Designing a minibinder for a bacterial HPt domain

The target is an HPt (histidine phosphotransfer) domain-containing protein from Gammaproteobacteria. Its binding site lies almost entirely on helices, where hydrophobic side chains sit among asparagines and a few charged residues.

Target sequence: MHITYWTTPLHRHNSNNSVLSRIAMPIDTAQLQNLINLLGADMLQRVRQSFLEDSEPKIAQLKHAIAERDFAAIEQLSHSLKSASSNLALTELAAELAQLEAQATAHNDADFQRLYDNIESLYVQSVKALSDYF

Starting binder, 87 residues long: MKKLKKAFKKIVEFFLKNKSDEFFQAFGVVVDIVDKVEKGEGEVSDELIQKLEEFVDMFVEESGDEEAVEAVEDLHKNLKQYANKKQ

Predicted complex (target, then binder):
């Protein structure tokens, strides 16, 4: 199984291969296989669907909270999304959310927009990669 | 080992049916513990056991499924015995 399904729209990048390598594999496949071993693929797909239903509105709420500089909401949403992402082997998304959570806790908004842009991009790619894995 | 995985699946099925707000937090805790016990590797910390106990109390209080409650209680008992023997 190749990653061809998730690269179809990415004909345009700024030729620096460091950008591609940062997004190439957003899933820890060993962790995901372990989850399959524990739950079975059918049950894990149900957990994936629950994640999608929970996370999609929270990503939108996070954008709103950042626009309003609601540090408590940013911290709470980032923490919730980080926990769910980490538990489904979406390790790169979880790492970006951890950074945003830490900066919200510190009331440091200097990187909020950059971190959110990374999170949104990783979320889209992580959801697609997780779906393609099944 | 088979009983542990069976109990875990019933717990996950219960949470998926009931759409608990704490699902992913509880899911992660239970996955970590079950994985450690199944592989016989690592330590289950007192903090992790405490989180499991909070989950068990919530689950027993909210569930009307006697088989699922039994599975959760069996999981809790097995994990406490595992943690005590590692000490």
């Amino acid at each position: 199984m190749h990653i061809t399904y998730w690269t179809t729209p990415l004909h345009r990048h700024n030729s620096n291969n460091s950008v591609l390598s940062r997004i190439a594999m957003p899933i820890d496949t060993a962790q995901l296989q372990n989850l399959i071993n524990l739950l079975g693929a059918d049950m894990l797909q149900r957990v994936r669907q629950s994640f999608l239903e929970d996370s999609e509105p929270k990503i939108a709420q996070l954008k709103h909270a950042i626009a309003e500089r609601d540090f408590a909401a940013i911290e709470q949403l980032s923490h919730s999304l980080k926990s769910a992402s980490s538990n489904l082997a979406l390790t790169e998304l979880a790492a970006e959310l951890a950074q945003l959570e830490a900066q919200a806790t510190a009331h440091n908004d200097a990187d909020f927009q950059r971190l959110y842009d990374n999170i949104e991009s990783l979320y889209v790619q992580s959801v697609k990669a997780l779906s393609d894995y099944f | 080992m088979k009983k542990l995985k069976k109990a875990f699946k019933k717990i996950v099925e219960f949470f998926l049916k009931n759409k608990s707000d704490e699902f992913f937090q509880a899911f992660g805790v239970v996955v970590d513990i079950v994985d450690k016990v199944e592989k016989g590797e690592g330590e289950v910390s007192d903090e992790l056991i405490q989180k499991l106990e909070e989950f068990v109390d919530m689950f027993v209080e909210e569930s009307g499924d006697e088989e699922a409650v039994e599975a959760v209680e069996d999981l809790h008992k097995n994990l406490k015995q595992y943690a005590n023997k590692k000490q």

Every structure and outcome here comes from computation, not from measurement.

At the start, the binder's helix 1 lies against target Leu38, Leu39, Met43, Arg46 and Val47, while helix 2 stretches from target Phe51 and Ala84 to Asn34. Each step edits the incumbent, the best binder so far, and is compared with it.

What happens with Leu16 to Ser in helix 1 and Phe23 to Tyr in helix 2?

Result: The calculation strongly disfavors the pair, and the starting design stays. Both original residues touch target Val47, and Leu16 also meets target Arg46. The edited binder cannot be placed reliably, perhaps because both replacements bring hydroxyl groups to a greasy patch.

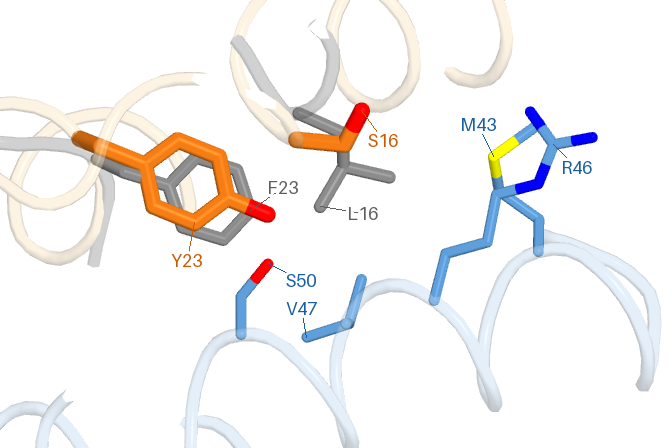
Leu16 to Ser and Phe23 to Tyr near target Arg46 and Val47, with old side chains gray, new ones orange and target residues blue. These views use one predicted model apiece and draw its polar contacts as dashes; some don't hold up in repeat predictions, and the text doesn't count them.

How do Phe24 to Trp and Val31 to Tyr, both in helix 2, fare?

Result: They are predicted to boost binding and are carried forward. Binder Trp24 keeps target Phe51, Ala84 and a backbone hydrogen bond with Asn87, leaves Ser50, and adds packing on Val47, Ser83, Asn87 and Leu88. Binder Tyr31 retains target Leu35, reaches Leu38 and hydrogen-bonds to Asn34. Either larger side chain may fill the site better.

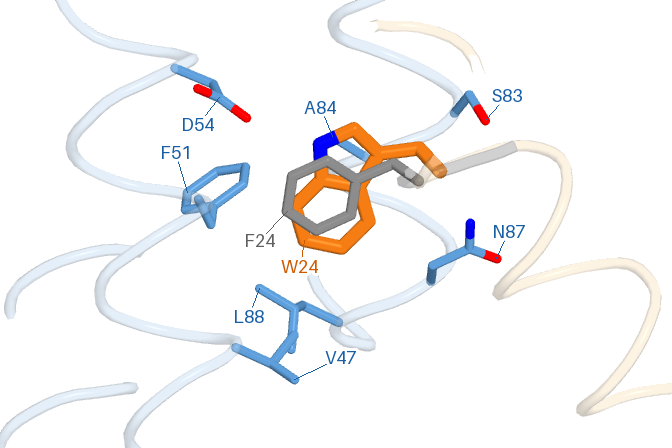
Phe24 to Trp among target Val47, Phe51, Ala84, Asn87 and Leu88.

What about Gln25 to Tyr, Asp35 to Ala and Lys39 to Tyr along helix 2?

Result: Predicted binding is about unchanged, so the incumbent stays. Binder Ala35 gives up a hydrogen bond to target Asn34, while binder Tyr39 settles against that asparagine, and the effects may cancel. Binder position 25 only grazes the target before and after.

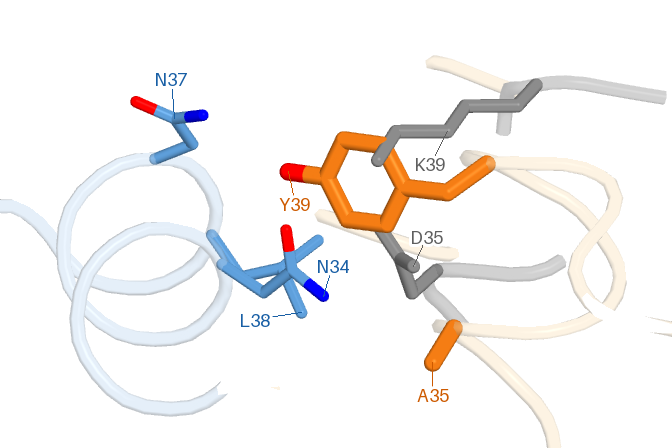
Lys39 to Tyr and Asp35 to Ala near target Asn34, with the old binder overlaid on the new pose.

What comes of Lys9 to Arg in helix 1 and Lys85 to Glu in helix 4?

Result: The calculation favors this design, which becomes the incumbent. Binder Lys9 simply rests on target Leu39, whereas arginine also reaches target Met43 and hydrogen-bonds to the backbone of Leu38 and Leu39. Its guanidinium group suits backbone carbonyls. Binder position 85 makes no lasting contact, so Arg9 is the likelier contributor, though it is not tested alone.

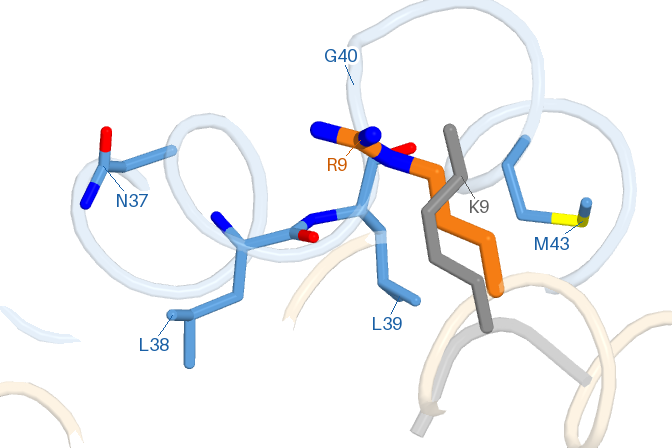
Lys9 to Arg beside target Leu38, Leu39 and Met43.

How does the binder respond to Glu13 to Ser in helix 1, with Phe27 to Leu and Val34 to Tyr in helix 2?

Result: All three are kept, as together they are predicted to boost binding. The contacts do not readily explain why. Binder Ser13 loses a salt bridge to target Arg46, binder Leu27 only brushes target Leu35, Leu39, Val47 and Asn87 where phenylalanine packed, and binder Tyr34 stays on target Leu38. Elsewhere, binder Lys5 and Arg9 gain hydrogen bonds to the target's Asn37 backbone, which may reflect a better overall fit.

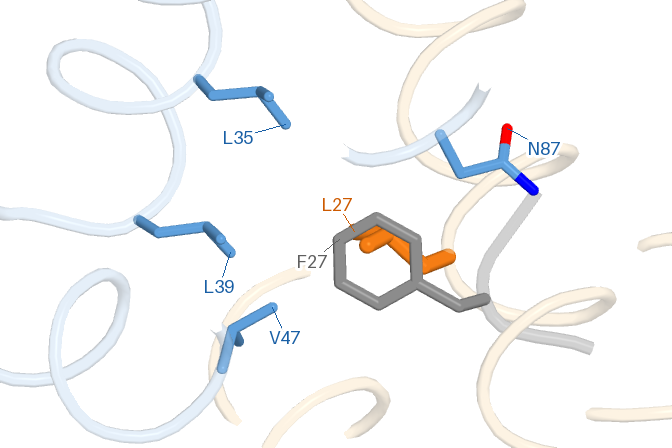
Phe27 to Leu facing target Leu35, Leu39, Val47 and Asn87.

What do Tyr31 to Gln and Tyr34 to Trp do in helix 2?

Result: They are predicted to diminish binding sharply and are dropped. The binder's new glutamine hydrogen-bonds to target Gln31 and Asn87, but loses the tyrosine's packing and hydrogen bond with target Asn34. Binder Trp34 still lies on target Leu38. Extra polar contacts may be a poor substitute for the ring at position 31.

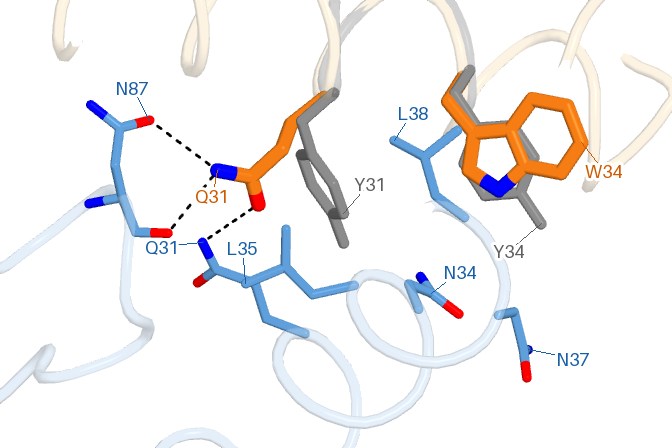
Tyr31 to Gln and Tyr34 to Trp near target Gln31, Asn34, Leu38 and Asn87.

Where do Val12 to Met in helix 1 and Tyr31 to Leu lead?

Result: This pair is heavily disfavored by the calculation, leaving the incumbent in place. Binder Met12 touches target Leu39 and Met43 just as valine does. Binder Leu31 keeps only target Leu35, and the hydrogen bonds from binder positions 31 and 35 to target Asn34 disappear, a plausible source of the loss.

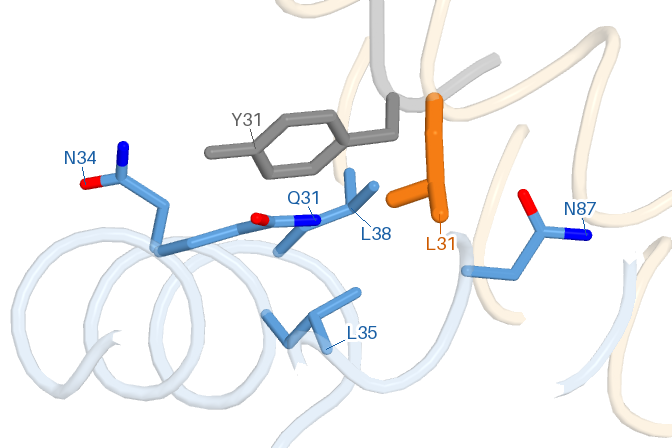
Tyr31 to Leu beside target Gln31, Asn34 and Leu35.

What is the effect of Ser13 to Ala in helix 1 and Glu38 to Val in helix 2?

Result: The calculation has no real preference, and neither edit is kept. Binder position 13 skims target Met43 either way, and binder Val38 gives up only faint contact with target Asn34 and Asn37. Both positions appear peripheral.

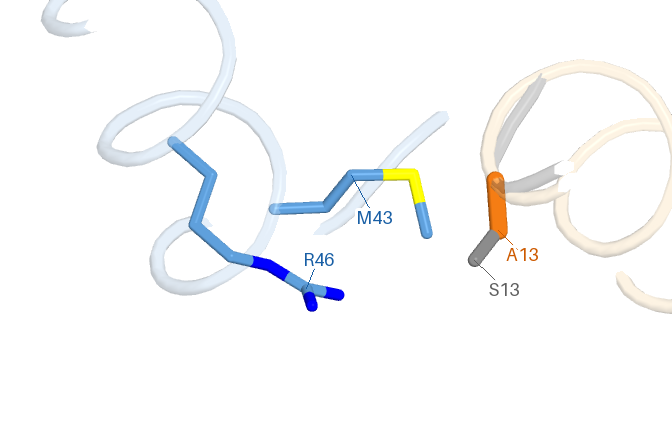
Ser13 to Ala near target Met43 and Arg46.

How do Arg9 to Val and Val12 to Trp play out in helix 1?

Result: Predicted binding is greatly diminished, and the incumbent holds. No dependable bound structure emerges. Valine cannot replace the side-chain hydrogen bonds from binder Arg9 to the target backbone, and tryptophan may be too bulky where binder Val12 meets target Leu39 and Met43.

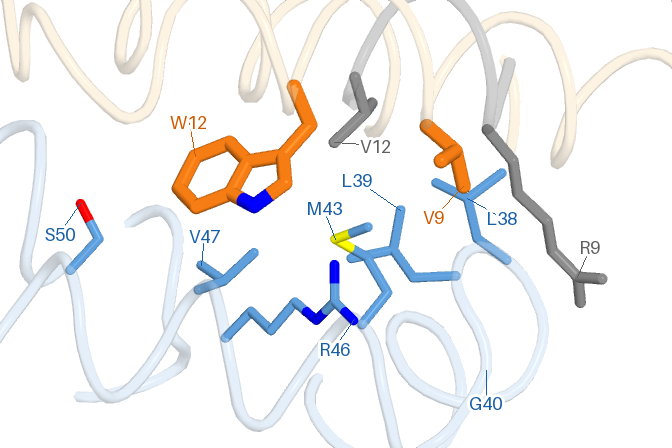
Arg9 to Val and Val12 to Trp near target Leu38, Leu39 and Met43.

What about Phe8 to Val and Leu16 to Tyr on the same helix?

Result: The calculation disfavors them by a wide margin, so both are discarded. Binder Val8 still touches target Leu38, though with a smaller side chain. Binder Tyr16 keeps target Arg46 and gains a backbone hydrogen bond with Ser50, but both it and binder Phe23 lose target Val47. Uncovering that hydrophobic residue may be costly.

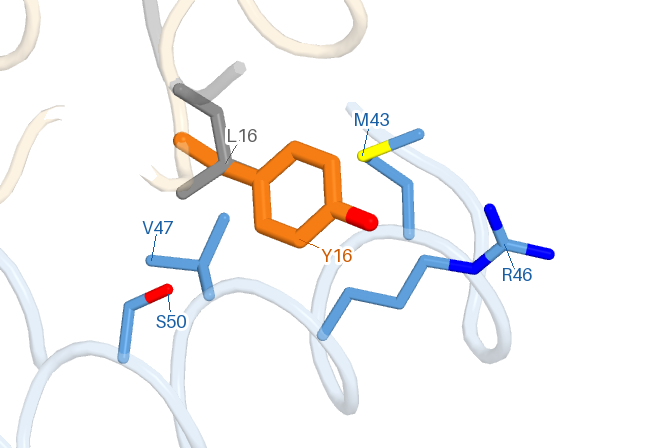
Leu16 to Tyr beside target Arg46, Val47 and Ser50.

What follows from Asp35 to Met in helix 2 and Leu52 to Phe in helix 3?

Result: A predicted boost in binding makes this the new incumbent. Binder Met35 lies against target Asn34 in place of the aspartate's hydrogen bond. Binder position 52 has no persistent target contact in either form. The gain could come from the new packing or from a change within the binder itself.

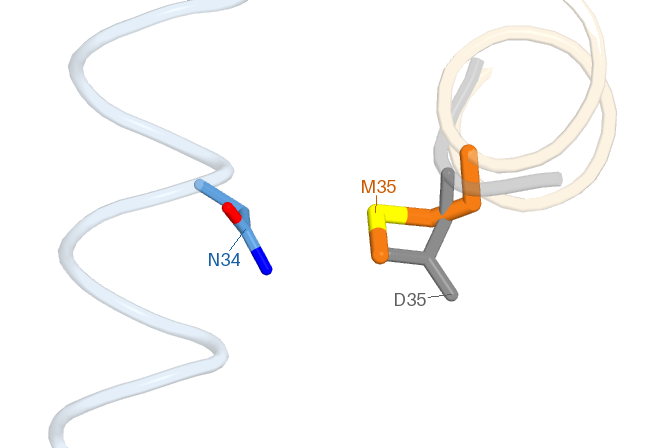
Asp35 to Met next to target Asn34.

How do Lys5 to Thr in helix 1 and Trp24 to Tyr compare with the incumbent?

Result: They are disfavored by the calculation and set aside. Binder Tyr24 retains target Ala84 and the backbone hydrogen bond with Asn87, but loses Val47, Phe51, Leu88 and a hydrogen bond that tryptophan now makes to Asp54. Binder Thr5 loses the hydrogen bond to the target's Asn37 backbone. Both replacements may lack the reach of the originals.

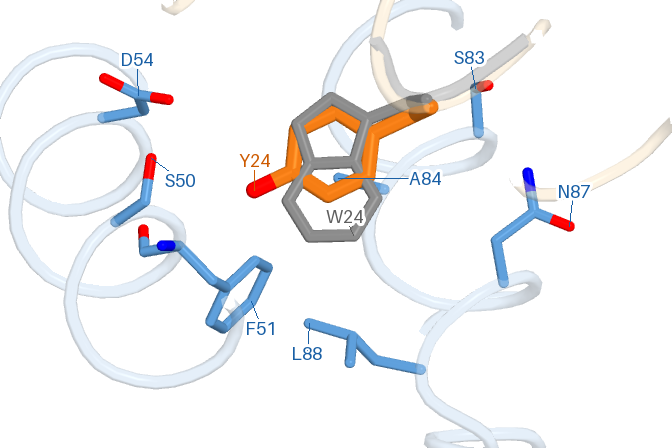
Trp24 to Tyr among target Phe51, Asp54, Ala84, Asn87 and Leu88.

What if Lys17 to Arg in helix 1 accompanies Tyr31 to Leu?

Result: The combination is predicted to diminish binding and is not adopted. Binder Arg17, like lysine, puts a positive charge near target Arg46. Binder Leu31 touches target Leu35 and Leu38 but abandons Gln31 and Asn34, again suggesting that tyrosine's ring and hydroxyl suit this partly polar spot.

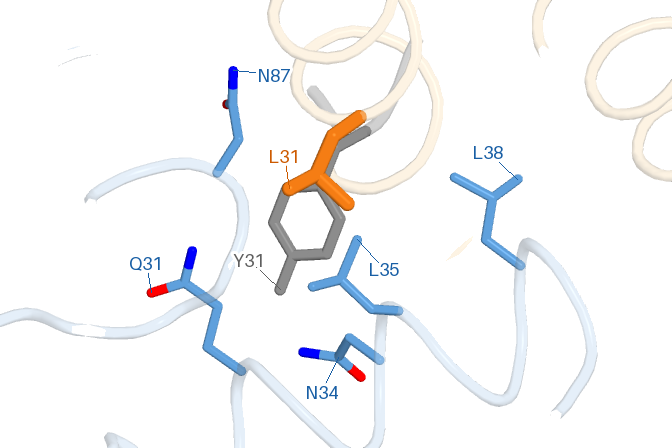
Tyr31 to Leu near target Gln31, Asn34, Leu35 and Leu38.

What happens with Phe8 to Met in helix 1 and Leu27 to Lys in helix 2?

Result: The calculation strongly disfavors the design, and the incumbent remains. Binder Met8 keeps contact with target Leu38. Binder Lys27 adds packing on target Val47 and hydrogen bonds to Asn87, yet the binder's hydrogen bonds to target Asn34 and the Leu39 backbone vanish. Partly burying a charge among hydrophobic residues may cost more than the new bonds repay.

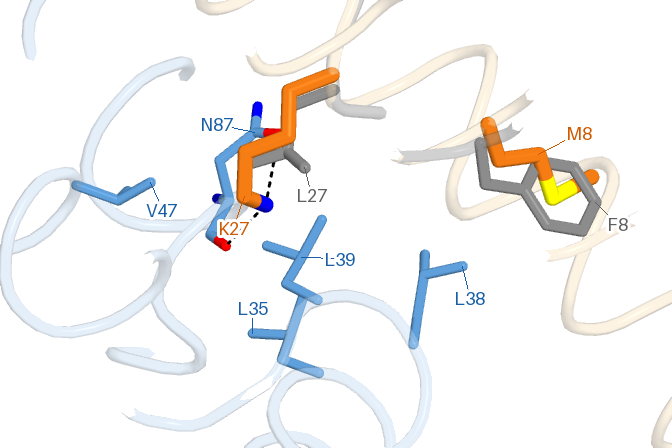
Leu27 to Lys and Phe8 to Met near target Leu38, Val47 and Asn87.

How do Lys17 to Asp and Phe23 to Leu fare?

Result: Binding is predicted to diminish, so neither is retained. Binder Asp17 removes the like-charge pairing with target Arg46 but finds no stable partner. Binder Leu23 no longer reaches target Val47, and binder Trp24 loses target Leu88. Lost packing may outweigh any electrostatic relief.

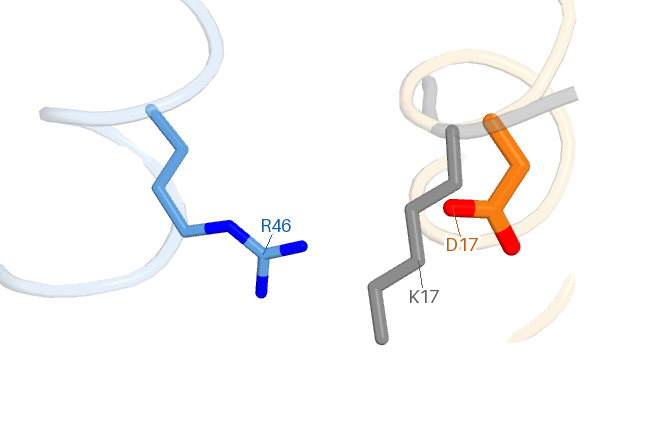
Lys17 to Asp near target Arg46.

What do Lys5 to Tyr and Leu16 to Phe bring to helix 1?

Result: The pair is disfavored by the calculation and left behind. Binder Tyr5 forfeits the hydrogen bond to the target's Asn37 backbone. Binder Phe16 adds target Met43 and Ser50 to leucine's contacts, but binder Val12 loses Met43, so the ring may be displacing a neighbor.

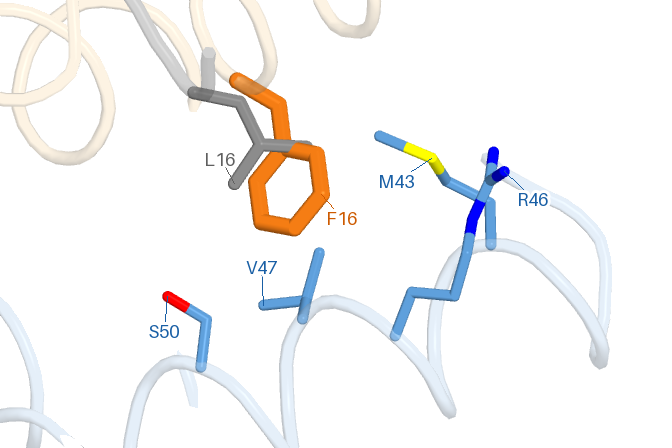
Leu16 to Phe among target Met43, Arg46, Val47 and Ser50.

What comes of Phe15 to Leu and Lys17 to Asp in helix 1, with Gln25 to Glu in helix 2?

Result: These edits are predicted to diminish binding, and the incumbent stands. Binder Asp17 turns the like-charge pairing with target Arg46 into a salt bridge, binder position 25 still just grazes target Ser83, and binder position 15 has no steady partner on the target. These contacts do not explain the loss, though Phe15 might support the binder's own fold.

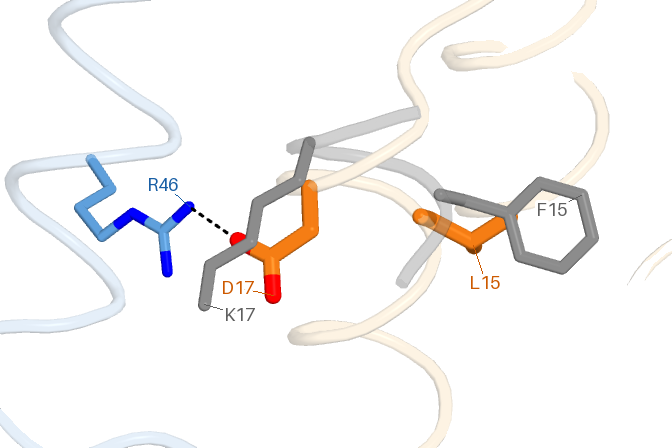
Lys17 to Asp and Phe15 to Leu, shown with target Arg46.

The best design overall is the incumbent formed by Asp35 to Met and Leu52 to Phe. It also carries Lys9 to Arg, Glu13 to Ser, Phe24 to Trp, Phe27 to Leu, Val31 to Tyr, Val34 to Tyr and Lys85 to Glu. The calculation strongly favors it over the start and models its interface with confidence.

Final sequence: MKKLKKAFRKIVSFFLKNKSDEFWQALGVVYDIYMKVEKGEGEVSDELIQKFEEFVDMFVEESGDEEAVEAVEDLHKNLKQYANEKQ

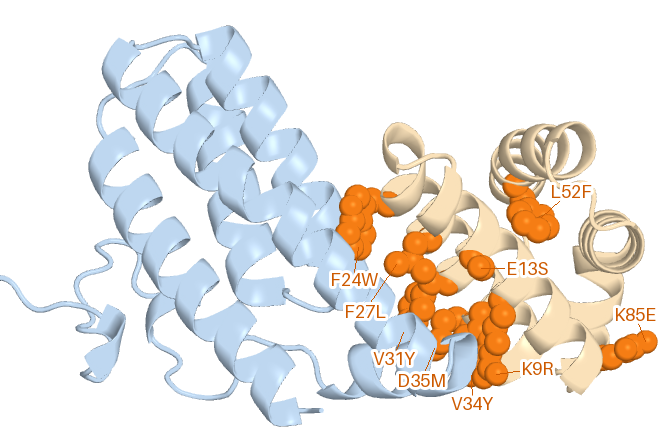
The whole final complex, with the target pale blue, the binder pale orange and side chains that differ from the start as orange spheres.

What does this target want from a binder? Because the edits come in groups, preferences at single positions are inferences. On binder helix 2, the predictions favor aromatics that both pack and hydrogen-bond: Trp24 against target Val47, Phe51, Ala84 and Leu88, with a bond to Asp54, and Tyr31 against target Gln31, Asn34 and Leu35. Binder Phe23, Leu27, Tyr34 and Met35 supply uncharged packing around them.

On binder helix 1, the predictions favor long hydrogen-bond donors, Lys5 and Arg9, reaching the target backbone from Asn37 to Leu39. Beside them, binder Phe8, Val12 and Leu16 cover target Leu38, Leu39, Met43 and Val47 with hydrophobic side chains.

The calculation disfavors designs that shrink binder position 8, 9, 24 or 31, enlarge position 12, put a polar or aromatic residue at 16, replace Phe23, or place lysine at 27. A new hydrogen bond or salt bridge is no assurance of better predicted binding, especially when existing packing is lost along the way.